The target is a bacterial YdhG-like domain-containing protein.

Target sequence: MTNRNPDVDAWFATYENPQKDLVQAVRNVMLAADSRLGEVIKWKAPTFVYKGNVASFFPRATRHVTLMFHTGASLPDPQGIFSGEGETGRSVQIADRADLDAKSEALQGLVRAWIAARDGSN

Starting antibody Fv, with heavy (HC) and light (LC) chains each numbered sequentially: VH: QVQLQESGPGLVKPSQTLSLTCSFSGFSLNRPRIGVGWIRQPSGKGLEWLAHINHDGSTYYNPSLKSRLTISKDTSKNQVSLKITSVTAADTAVYFCAHIFSHTGVIAYWGQGTLVTVSS VL: DIQMTQSTSSLSASVGDRVTITCRASQSIRISLNWYQQKPGKAVKLLIYVYVIPLSGVPSRFSGSGSGTDYTLTISSLQQEDFATYFCQQGYDRVLTFGQGTKLEIK

In silico complex, binder last:
Amino acid sequence: MTNRNPDVDAWFATYENPQKDLVQAVRNVMLAADSRLGEVIKWKAPTFVYKGNVASFFPRATRHVTLMFHTGASLPDPQGIFSGEGETGRSVQIADRADLDAKSEALQGLVRAWIAARDGSN
Amino acid sequence: QVQLQESGPGLVKPSQTLSLTCSFSGFSLNRPRIGVGWIRQPSGKGLEWLAHINHDGSTYYNPSLKSRLTISKDTSKNQVSLKITSVTAADTAVYFCAHIFSHTGVIAYWGQGTLVTVSS
Amino acid sequence: DIQMTQSTSSLSASVGDRVTITCRASQSIRISLNWYQQKPGKAVKLLIYVYVIPLSGVPSRFSGSGSGTDYTLTISSLQQEDFATYFCQQGYDRVLTFGQGTKLEIK
């Protein structure tokens, strides 16, 4: 993929977590949503970016892969994969590969909604 | 599982006030950027948004009807209500309650609708 | 007030046809455009939101496109269950407005 960042690859090289392979699978689903989506390291975690911060992994989670959508409250979630009722943030939890497969279209929908909103604003 | 159910009078006489209630489950109106609102459809015709009320109590009304509409909520009962004053035959329609993602205007969850007829 | 215009009120087509339904806004709505399907006597269903994103479970033959003021819904190979009325709707200015609807009928 042309939107991979070597700094994120380096972060994964030293990452110790039983869910590491699933975190990589979620990363690949996110990056495949749109080639304009980028990734960087912020807050000591892989962070997806496009004209702002889209989502970051919560790297300490061991029972689920957790993505934190920093302003997820501003995104439509008609498939209902968000959790959290805070003012701005939302999260998505992915339990395993089967759960990722079930949620992949919705995850990519959230990325596409973000990109569309940012391009529409500019 | 999100569900919305409309309740209304069925028949209303001209010049009276039409009152509608939406009872919903499967979500909380306390969640930011969530709203509940009303859309109507006269027989064989298009859809017309009427009003919605957000989690914080902010209200939004169709400008062409605003003087006749009042939307309110009772969060403890998971209910949203709409009143339409001074009804005429033009207000005969199916009335839908809906969950609205208010930041984007996306209407993902709709009730089945309730018919209201305005007739002498 | 943003007006949404679906210039075609009724379309006749056959199973297997490619169908395009258009929607025009009276001013830019940036991308805040949604598409809905309604079959006679049935509840309204969301198909496409944010002009291009299909709801999960929507068949891949449905797609949306457009920008600014001009938007389209395309059905690439029409199926029997697709005969319905289709509405566009904008949500850009907190006043939600619908197009008049396009009824898709069997030829």

All structures and effects on binding here are computed predictions, not measurements.

## Candidate 1

What does HC R31T + HC R33T + LC Y49P do to the starting design?

Result: The predicted effect is negative. Originally, HC R31 hydrogen-bonds to the backbone of target G84, HC R33 rests against target A73, and LC framework residue Y49 lies on target P76 and P78. The variant cannot be placed reliably, and no single replacement can be blamed.

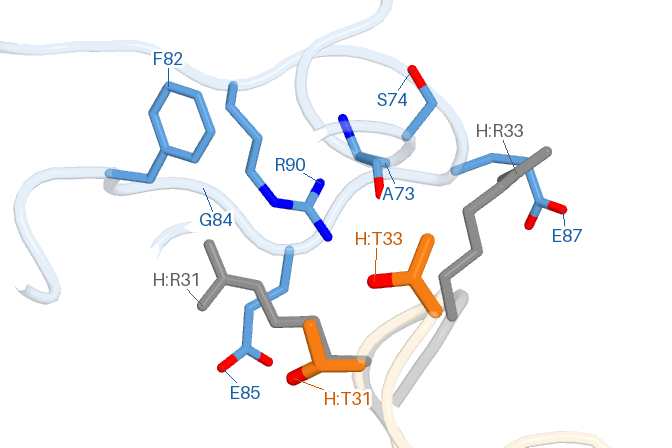
HC R31T + HC R33T overlaid on the earlier pose near target A73, G84 and E85, with old side chains gray, new ones orange and target residues blue. Dashes in these pictures mark polar contacts in a single prediction; the text goes by what most predictions agree on, which may be fewer bonds.

## Candidate 2

How does LC Y49H fare alone?

Result: It is predicted to bind worse than the start, and its position is uncertain. Aromatic rings stack well against prolines, so the smaller, more polar histidine may cover target P76 and P78 less well than tyrosine.

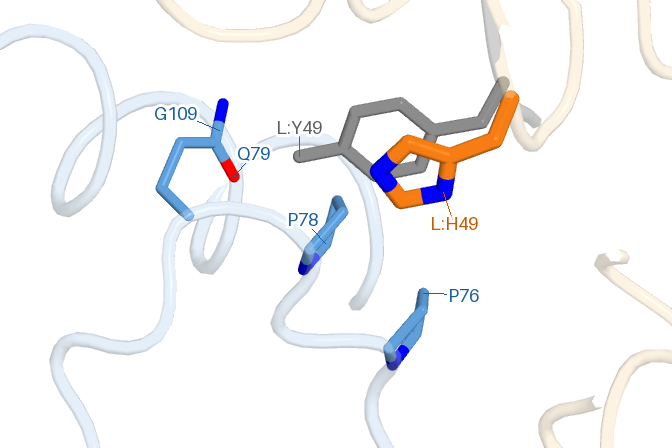
LC Y49H overlaid on the earlier pose beside target P76 and P78.

## Candidate 3

What about LC R30D + LC I31L + LC Y49F?

Result: This candidate comes out behind the start in the prediction. LC R30 only grazed the target's tail, while LC I31 touched target A116; the new contacts are unresolved. Phenylalanine keeps the ring of LC Y49, so the cost could lie in the missing hydroxyl or in either CDR-L1 replacement.

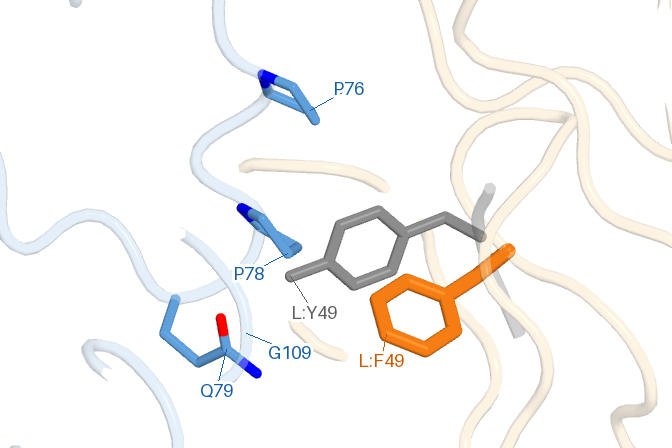
LC Y49F beside target P76 and P78.

## Candidate 4

What happens with HC R33G?

Result: The modelled interaction gets much stronger, making this the running best. Glycine gives up most of the contact with target A73, but its CDR-H1 neighbours gain hydrogen bonds: HC R31 to the backbone of target F82, and the HC P32 backbone to target R90. Trading a bulky side chain for flexibility probably lets the loop settle better.

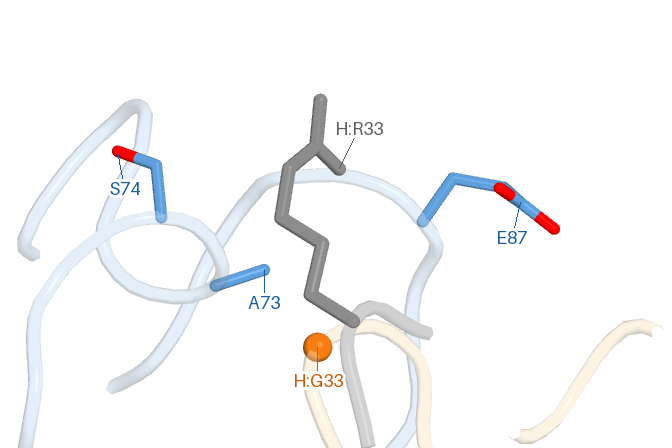
HC R33G near target A73, S74 and E87.

## Candidate 5

With HC R33G carried forward, what does LC R30L + LC I53L do?

Result: It gives a far poorer predicted binder. LC L30 now rests on target G120, and LC L53 meets target R112 and A113 as isoleucine did. However, hydrogen bonds from the LC V52 backbone to target R112 and from LC S56 to target E105 disappear, suggesting that CDR-L2 shifts against the target helix.

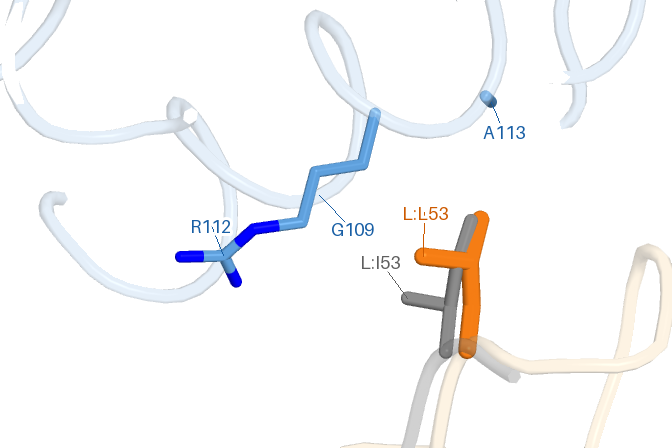
LC I53L beside target R112 and A113.

## Candidate 6

How does LC Y49V compare with the running best?

Result: It is predicted to bind much worse, with no dependable placement. Valine is hydrophobic but short, and probably cannot span target P76 and P78 as the tyrosine ring does.

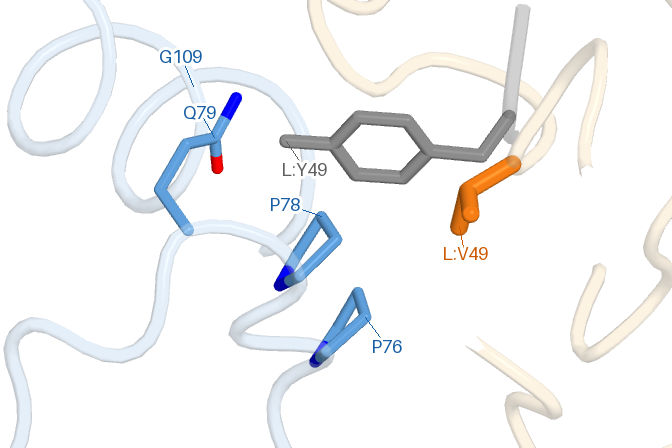
LC Y49V near target P76 and P78.

## Candidate 7

What follows from LC V50G + LC I53L?

Result: The predicted effect is strongly negative. LC V50 only brushed target P76 and A116, while LC I53 sat against target R112 and A113. Glycine might loosen CDR-L2, or leucine might fit the helix poorly, but the modelled complex is too uncertain to tell.

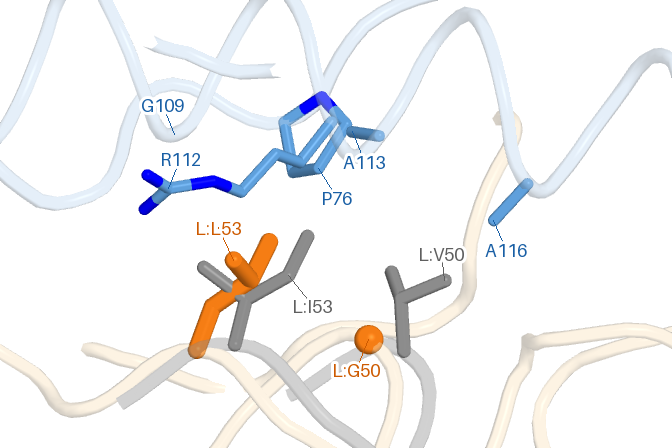
LC V50G + LC I53L near target P76, R112, A113 and A116.

## Candidate 8

Where does HC R31N + LC P54Y land?

Result: It lands far behind the running best in the prediction, without a trustworthy arrangement. Asparagine may be too short to reach the backbone of target F82 and G84 as HC R31 did. Alternatively, LC P54, though scarcely touching target R112, may help shape its loop.

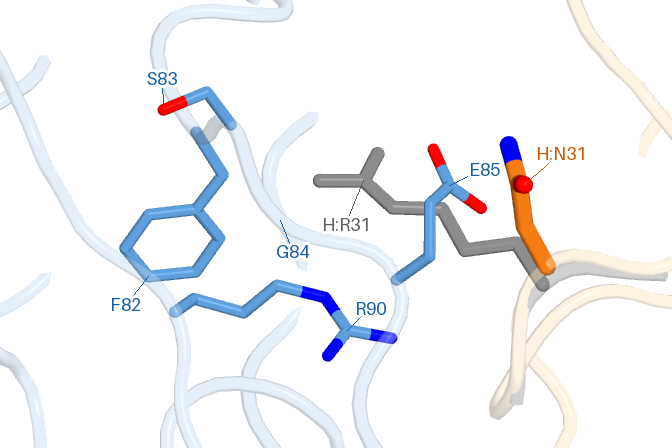
HC R31N overlaid on the earlier pose near target F82, G84 and E85.

## Candidate 9

What is the effect of LC I31N + LC I53V?

Result: The pair is predicted to bind much better and joins HC R33G in the running best. Where LC I31 simply leaned on target A116, asparagine hydrogen-bonds to the backbone of target A116 and D119. LC V53 still contacts target R112 and A113, and LC V50 and Y51 settle onto target A116, although the LC V52 backbone loses its bond to target R112. An amide plausibly suits the exposed backbone at the helix end, but neither replacement is tested alone.

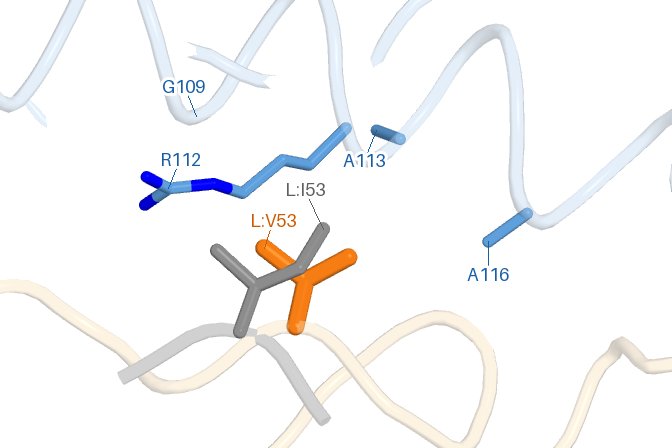
LC I53V beside target R112, A113 and A116.

## Candidate 10

What does HC R31D + LC S56H change?

Result: The modelled interaction gets much weaker, and the new contacts cannot be assigned. In the running best, HC R31 adds a salt bridge with target E85 to its backbone bonds, and LC S56 hydrogen-bonds to target E105. Aspartate could repel target E85, while histidine may not fit where serine did.

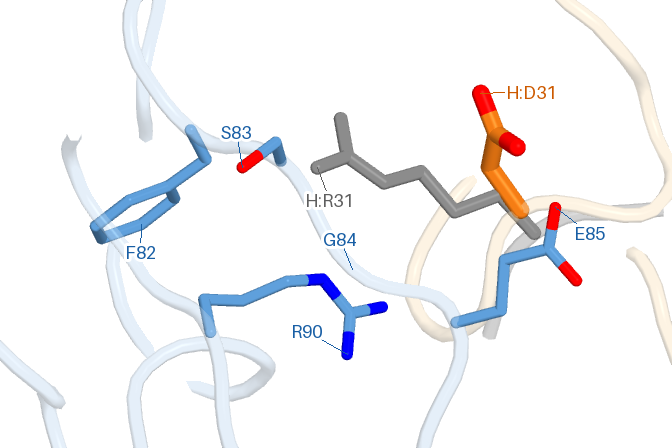
HC R31D near target F82, G84, E85 and R90.

## Candidate 11

How does HC F101Y + HC H103I + LC Y51F do?

Result: This is a much poorer predicted binder than the running best. Previously, HC F101 lay along target P76, D77 and P78, HC H103 hydrogen-bonded to the backbone of target A73, and LC Y51 touched target A116. An isoleucine side chain cannot make that bond, but without a reliable structure the cause remains open.

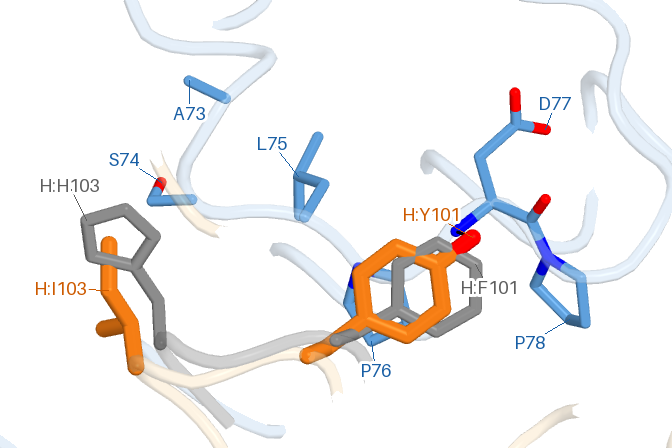
HC F101Y + HC H103I along target A73 to P78.

## Candidate 12

What comes of HC R31S + HC P32A + HC Y109L?

Result: The predicted effect is negative. HC S31 still touches target E85 but loses arginine's salt bridge and backbone bonds, and HC L109 gives up tyrosine's hold on target P78. HC A32 adds a backbone-to-backbone hydrogen bond with target E85, apparently too little to compensate.

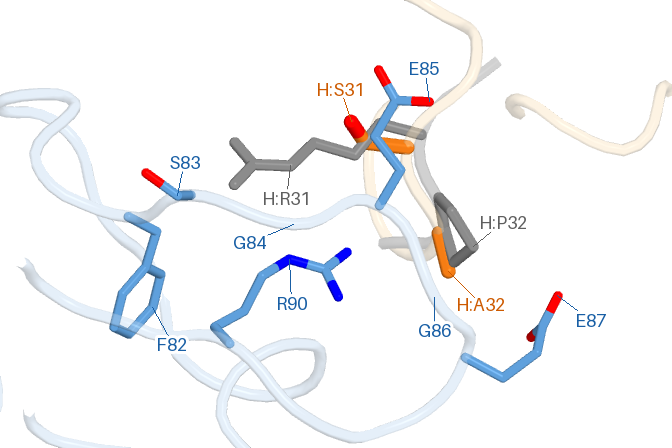
HC R31S + HC P32A near target E85, E87 and R90.

## Candidate 13

What does HC H103K do by itself?

Result: Predicted binding is about the same, and the running best keeps histidine. Lysine stays against target S74 but lacks the hydrogen bond to the backbone of target A73, which suggests that this bond contributes little.

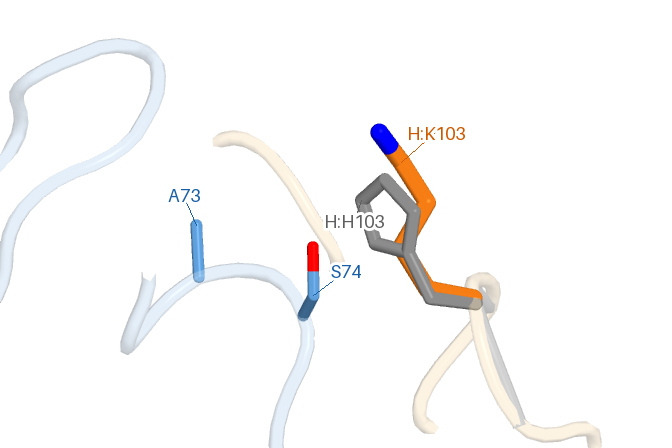
HC H103K beside target A73 and S74.

## Candidate 14

How does LC S32R + LC V50I + LC L55N fare?

Result: It comes out ahead in the prediction and becomes the running best. LC R32 reaches target A117 and hydrogen-bonds to its backbone, where serine made no lasting contact. The larger LC I50 extends valine's contact with target A116 and A117 to P76 and A113. LC N55 trades leucine's contact with target P78 for a hydrogen bond to target Q79. Longer reach, fuller packing and polar pairing may each contribute.

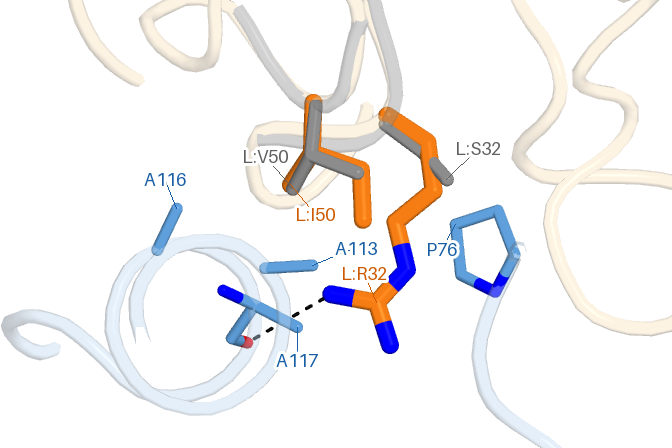
LC S32R + LC V50I near target P76, A113, A116 and A117.

## What do the predictions favor?

The best design overall carries HC R33G + LC I31N + LC S32R + LC V50I + LC I53V + LC L55N. Its interface is modelled with confidence, and it is predicted to bind far better than the start.

Final sequence: VH: QVQLQESGPGLVKPSQTLSLTCSFSGFSLNRPGIGVGWIRQPSGKGLEWLAHINHDGSTYYNPSLKSRLTISKDTSKNQVSLKITSVTAADTAVYFCAHIFSHTGVIAYWGQGTLVTVSS VL: DIQMTQSTSSLSASVGDRVTITCRASQSIRNRLNWYQQKPGKAVKLLIYIYVVPNSGVPSRFSGSGSGTDYTLTISSLQQEDFATYFCQQGYDRVLTFGQGTKLEIK

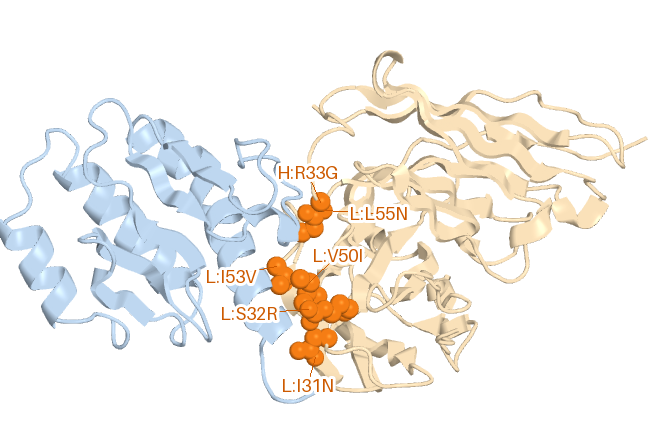
The whole final complex, with the target pale blue, the binder pale orange and side chains that differ from the start as orange spheres.

The predictions favor aromatic cover for target P76 and P78, from LC Y49, HC F101 and HC Y109. Near target F82 to E85, they favor a long, positive hydrogen-bond donor at HC 31, with glycine at HC 33. Along the target helix, they favor beta-branched hydrophobic residues at LC 50 and 53, with donors at LC 31 and 32 for the backbone at its end. Small polar residues at LC 55 and 56 suit target Q79, and HC 103 accepts histidine or lysine.

The clearest thing to avoid is shrinking LC Y49. Replacing HC R31 or putting leucine at LC 53 also consistently accompanies weaker predicted binding, though always alongside other replacements.